# Shaping a nanobody to the strands and loops of a transferase

The surface this nanobody covers is a patchwork of short strands and loops, with hydrophobic side chains set among charged ones. It belongs to a transferase from Enterobacteriaceae, possibly one domain of the protein. All structures and outcomes here are predictions, presumably reasonable ones, and none has been measured.

Target: MLHAYEYAIVEGNCVLKHHVLIGGNAVVRGEPILLDEHVVIQGESRISGAVIIENHVELTDHAVVEAFDGDTVHVRGPKVINGEERITRTPLAGLL

Starting nanobody: QVQLQESGGGLVQAGGSLRLSCAASGTIDSDYFMGWYRQAPGKQREWVAGILDRGFELYADFVKGRFTISRDNAKNTVFLQMNSLKPEDTAVYYCNRNKPNYYGGRNPWGKGTQVTVSS

The predicted pose of the binder on its target:
């Protein structure tokens, strides 16, 4: 059972499968987005771009998972992403 | 080190079909996501379809059942069957792979394979 909660935003091509919760002020926006198997996205966390998250993953606080420029970011749990953590596939010149 | 090579593109009339191939060289384990992407002139590269290591298939909304992704592990090849092609499908098509929980560096892109759909 799975639904976006009152202030959460879910846009784009999102496939939500087993045991996914999106709540709080979370923003999930991208294509494709696959969330499957006990994924909880809450707080003011953000997911953008082509993102796959699966297998007991929780995003809270101001966590960010994002992909750019046609890349895909794939997070496979178990994992908790919180605070100000940012997971991104580094299409930027991750120079430093 | 894995290298990917796209093939199967060409010129086809609207409504026609093409089958793209993404052949990998070297030893490939099976725990990765393989995706097809495309880029038309002057546009950003966009995701088209993907297949997870556990076999689950994902498609961009514009595909609408026209394309089918598949994997042949014996040949280390991923295919994109494209049916009911439209002029807006004209682009260079690329494949790429993404390992779960790997976030280092930009994926190297190959030359791709040109698909041109005439009206």

Residues are numbered sequentially along each chain, with no antibody numbering scheme. Each variant edits the template, the best nanobody so far, and is ranked against it for predicted binding.

## 1. Two charges in CDR3

Problem: How does N101E + N107R fare?

Solution: It ranks far lower, with no reliable pose. The template's Asn101 hydrogen-bonds to the backbone of the target's His74 and Arg76, and its Asn107 to the target's Arg89. An arginine there might be repelled, but either edit could be responsible.

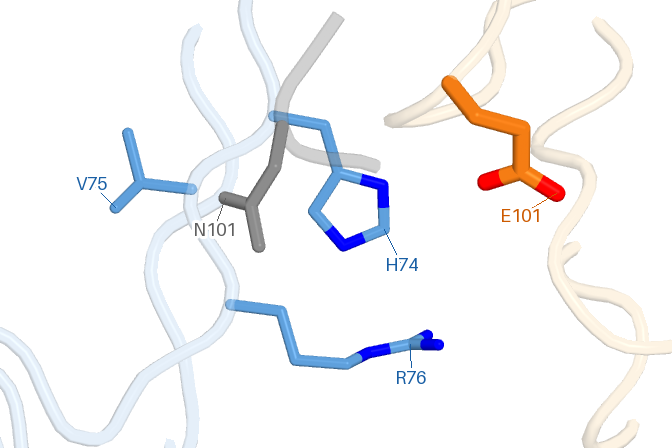
N101E is overlaid on the template's pose near His74 and Arg76, with the old side chain gray, the new orange and target residues blue. Each close-up shows one of several predicted models, with close polar atoms joined by dashes; some don't hold up in repeat predictions, and the text doesn't count them.

## 2. Across CDR2 and CDR3

Problem: What comes of D53Y + N101T + R106K?

Solution: The variant ranks far lower and cannot be placed confidently. Besides replacing Asn101, it alters two salt-bridge partners: the binder's Asp53 pairs with target Arg76, and its Arg106 with target Asp69. Tyrosine cannot supply the first bridge.

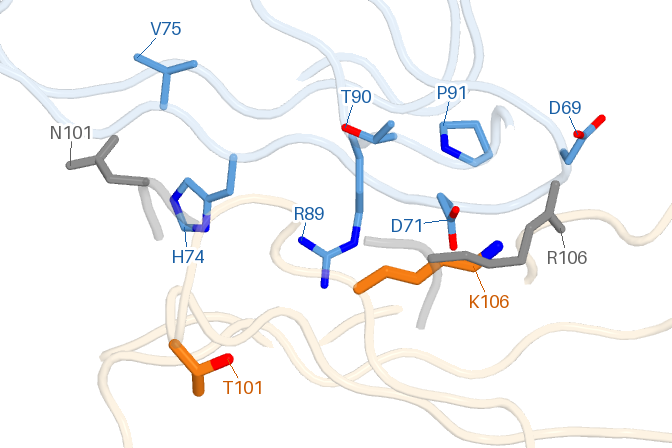
R106K and N101T are overlaid on the template's pose near target Asp69, His74 and Thr90.

## 3. One edit in each CDR

Problem: Where does F33Y + F56R + K99E rank?

Solution: Higher, so it becomes the template. The binder's Phe56 lay against target Lys17 and Leu34, whereas Arg56 forms a salt bridge with target Asp36 and a hydrogen bond with His18. Tyr33 keeps the contact with target Ile52, and Glu99 only grazes the target. The new bridge plausibly helps, though no edit is isolated.

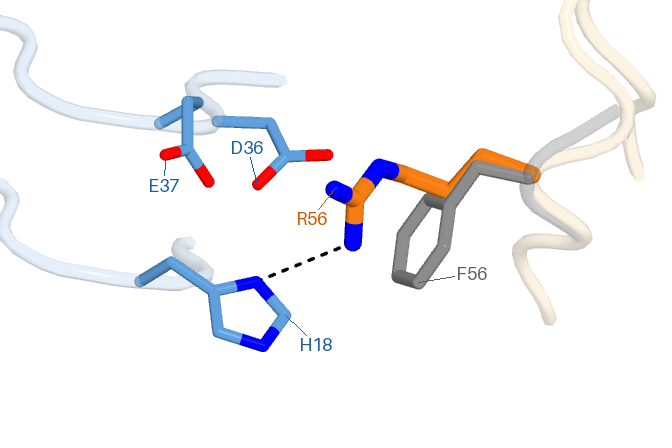
F56R is shown near target His18 and Asp36, with the old binder laid onto the new pose.

## 4. Valine in mid-CDR3

Problem: What does Y103V do?

Solution: It ranks far lower. The binder's Tyr103 rested on target Val73 and Ile87 and made a backbone hydrogen bond with Thr90. Valine loses that bond and hardly reaches the surface, suggesting that it is too short for this hydrophobic patch.

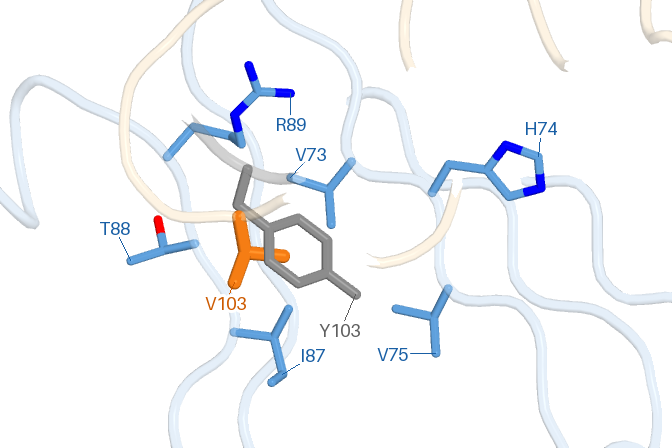
Y103V is shown near target Val73 and Ile87.

## 5. Alanine early in CDR3

Problem: How does N98A compare?

Solution: It ranks about level, and the template stays. Like the binder's Asn98, alanine sits against target Thr72, and it bonds to His74 through its backbone. The amide appears dispensable in this template.

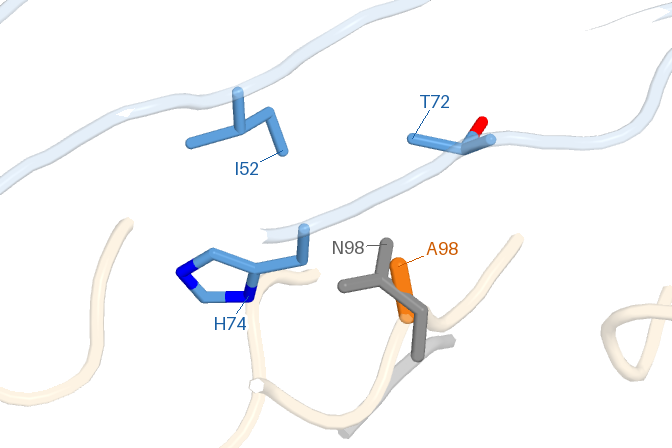
N98A is shown near target Thr72 and His74.

## 6. Along CDR3

Problem: What follows from N96L + N101Q + R106L?

Solution: The ranking falls far, and no dependable pose emerges. The binder's Asn96 only brushed target Thr72, but Arg106 now bridges to target Asp71, which leucine cannot do. Glutamine also lengthens the closely bonded residue 101. These effects cannot be separated.

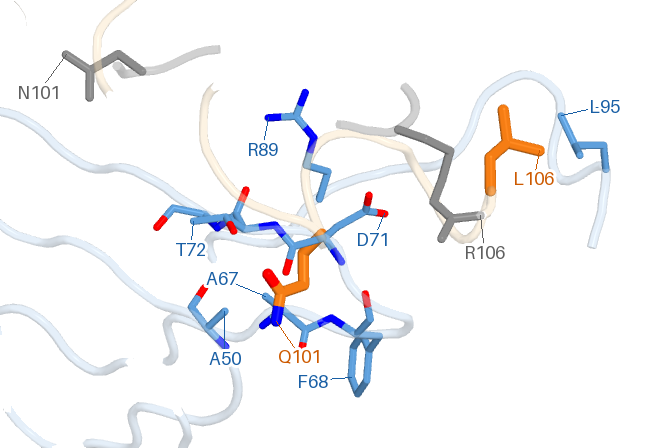
N101Q and R106L are overlaid on the template's pose near target Asp71, Val73 and Arg89.

## 7. Three smaller side chains

Problem: How does Y33F + R56S + Y103D turn out?

Solution: This variant ranks lower, and its pose shifts. The binder's Phe33 regains target Thr72, but Ser56 gives up the bridge to target Asp36, and Asp103 leaves target Val73 and Ile87. Those losses probably outweigh the gains.

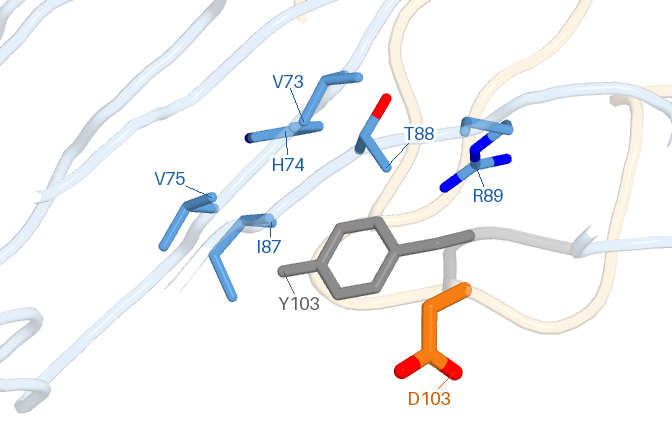
Y103D is shown near target Val73, Ile87 and Arg89.

## 8. Threonine late in CDR3

Problem: What is the effect of N107T?

Solution: It ranks higher and is carried forward. Thr107 retains asparagine's hydrogen bonds with target Asp71 and Thr72 and adds one to Arg89. The binder's Asn98 and Arg106 also gain bonds to that arginine, so the compact hydroxyl side chain may help organize the loop around it.

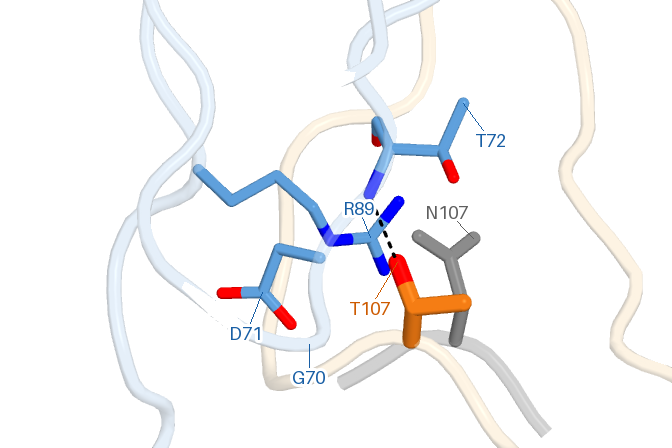
N107T is shown near target Asp71, Thr72 and Arg89.

## 9. Charged residues in CDR1 and CDR3

Problem: Where does D31E + Y103K land?

Solution: Far lower, without a trustworthy pose. The binder's Asp31 had little contact with the target, so suspicion falls on Lys103, which brings a charge to the hydrophobic patch beside target Arg89.

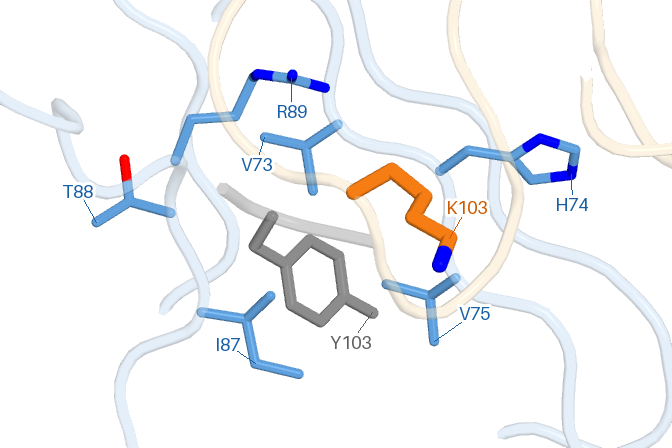
Y103K is overlaid on the template's pose near target Val73, Ile87 and Arg89.

## 10. Revisiting positions 56 and 107

Problem: How does R56Y + T107Q perform?

Solution: The pair ranks lower. Tyr56 leans on target Lys17 in place of the bridge to Asp36, while the longer Gln107 keeps none of threonine's contacts. Either loss could account for the decline.

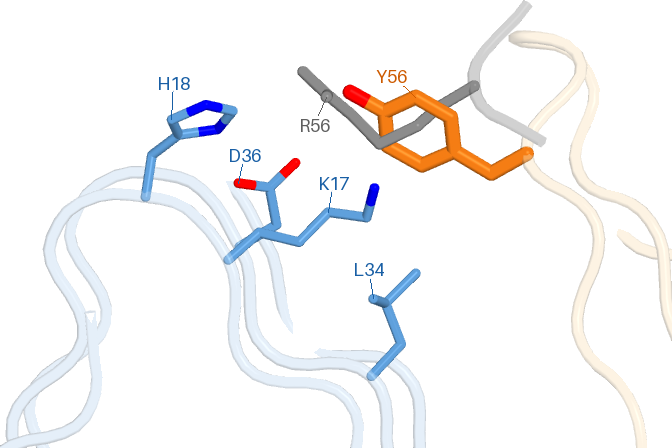
R56Y is shown near target Lys17 and Asp36.

## 11. Proline, histidine and aspartate

Problem: What happens with N101P + Y103H + T107D?

Solution: It ranks far lower, and the pose is uncertain. Proline lacks a backbone NH and could disturb the pairing with target His74. Histidine makes the ring at 103 polar, and Asp107 could repel target Asp71. All three are possible causes.

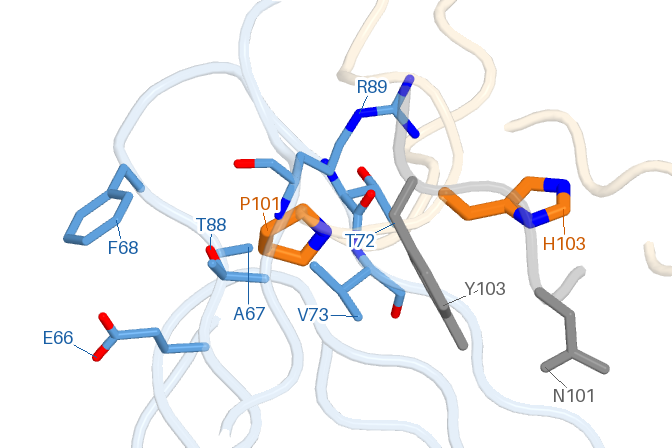
Y103H and N101P are overlaid on the template's pose near target Thr72, Val73 and Arg89.

## 12. Serine and phenylalanine

Problem: How does D29S + Y103F compare?

Solution: It ranks higher, and both edits enter the template. CDR1 residue 29 has no lasting target contact before or after. Phe103 keeps tyrosine's contacts and adds target Val75, so shedding the hydroxyl may suit this patch. The gain comes although the binder's Thr107 loses its bond to target Arg89.

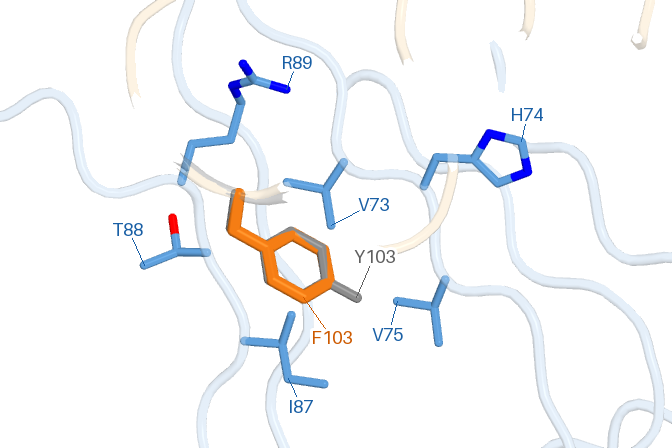
Y103F is shown near target Val73, Val75 and Ile87.

## 13. Two rings and an amide

Problem: What does Y33W + D53Q + F103H bring?

Solution: A far lower rank. Trp33 adds contacts with target Pro32 and Thr72, but Gln53 forfeits the salt bridge to target Arg76, and His103 retains only target Ile87. Extra CDR1 contact apparently cannot compensate.

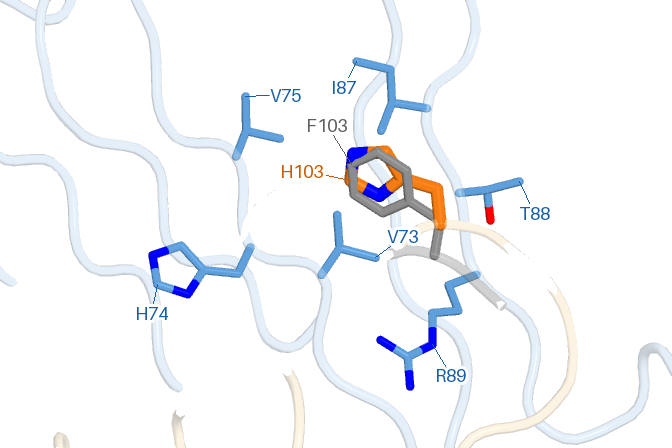
F103H is shown near target Val73, Val75 and Ile87.

## 14. Two tryptophans

Problem: How does F103W + G105W fare?

Solution: The variant ranks far lower. Trp103 keeps phenylalanine's contacts and adds target His74, while Trp105 spreads over target Thr90 to Ala93. The binder loses glycine's backbone bond to target Thr90 and a few contacts elsewhere. Bulk may strain the loop, but the contacts do not clearly explain so large a drop.

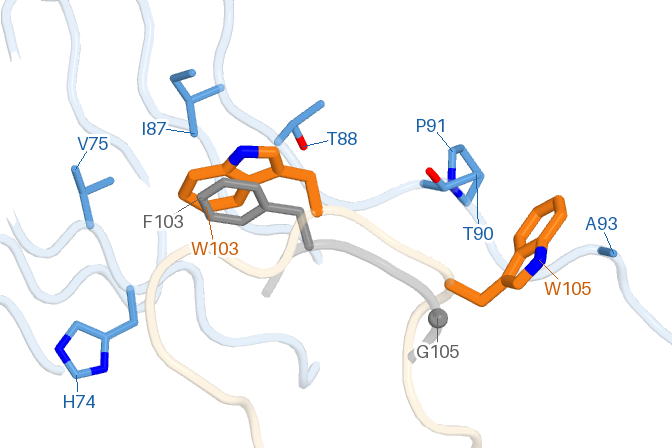
F103W and G105W are shown near target Val75, Ile87, Thr90 and Pro91.

## 15. Glutamate and leucine

Problem: What results from L52E + G105L?

Solution: It ranks lower and adopts a different pose. In CDR2, Leu52 touched target Leu34, whereas Glu52 bonds to target His18 and His38, close to the like-charged Glu37. Leu105 trades glycine's bonds with target Arg89 and Thr90 for contact with Glu6. Either edit might dislodge the binder.

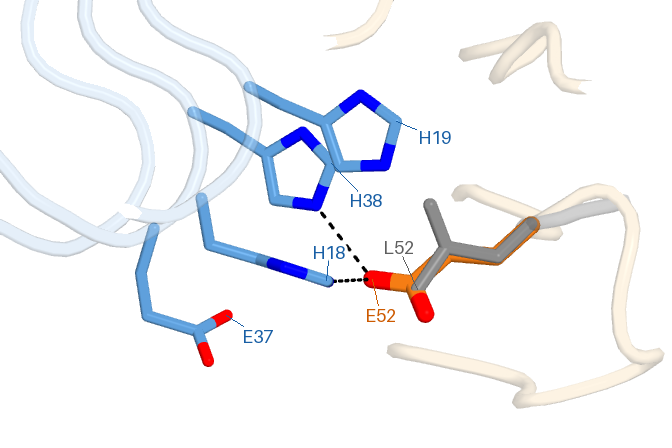
L52E is shown near target His18, Glu37 and His38, with the old binder laid onto the new pose.

## 16. Glycine early in CDR3

Problem: What does N98G do?

Solution: It ranks far lower. The binder's Asn98 now bonds to target Thr72 and Arg89, while glycine scarcely touches Thr72, and Thr107 loses contacts too. Since alanine was tolerated in an earlier template, lost packing or added flexibility may matter more than the missing amide.

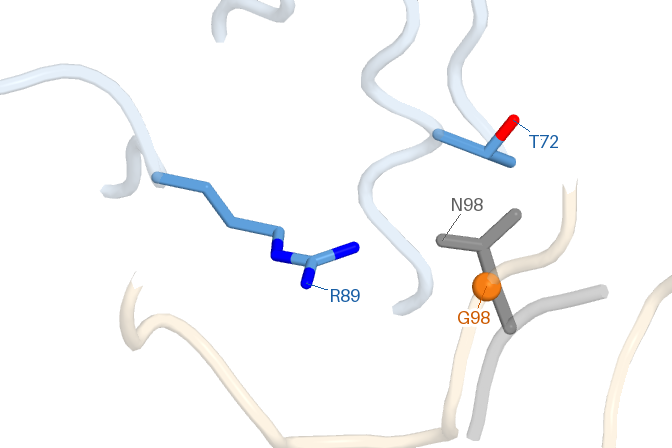
N98G is shown near target Thr72 and Arg89.

## What this target wants

The best design is variant 12, carrying D29S + F33Y + F56R + K99E + Y103F + N107T. It ranks far higher than the start, and its predicted interface is moderately confident.

Final nanobody: QVQLQESGGGLVQAGGSLRLSCAASGTISSDYYMGWYRQAPGKQREWVAGILDRGRELYADFVKGRFTISRDNAKNTVFLQMNSLKPEDTAVYYCNRNEPNYFGGRTPWGKGTQVTVSS

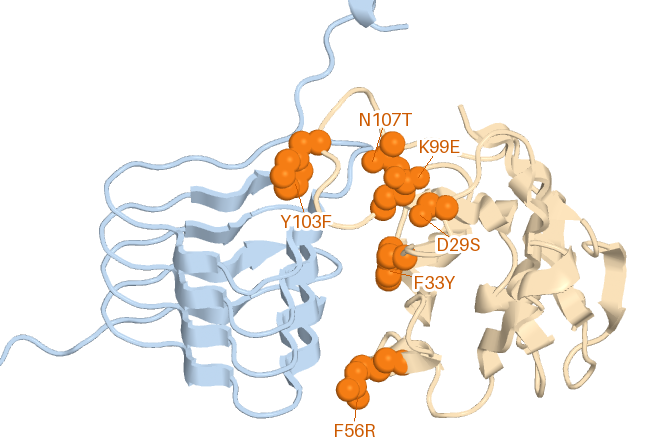
The final complex shows the target in pale blue and the binder in pale orange, with side chains that differ from the start as orange spheres.

The predictions favor a CDR3 that bonds to the target's backbone and places a hydrophobic six-membered ring, Phe103, on target Val73, Val75 and Ile87. They favor a compact, polar Thr107 beside target Asp71 and Thr72, and a side chain at binder position 98, even a small one. Asn101 and Gly105 look worth keeping, although neither was edited alone.

Around that loop, the favored design pairs binder Asp53 with target Arg76, Arg56 with target Asp36, and Arg106 with target Asp71. Hydrophobic support comes from binder Tyr33 on target Ile52, Leu52 and Leu58 on target Leu34, and framework Trp47 on target Val15 and Pro32.

The predictions argue against glycine at 98 and valine at 103. With less certainty, because the edits came in groups, they also discourage charged, polar or oversized residues at 103, bulk at 105, and removing the charges that form those salt bridges.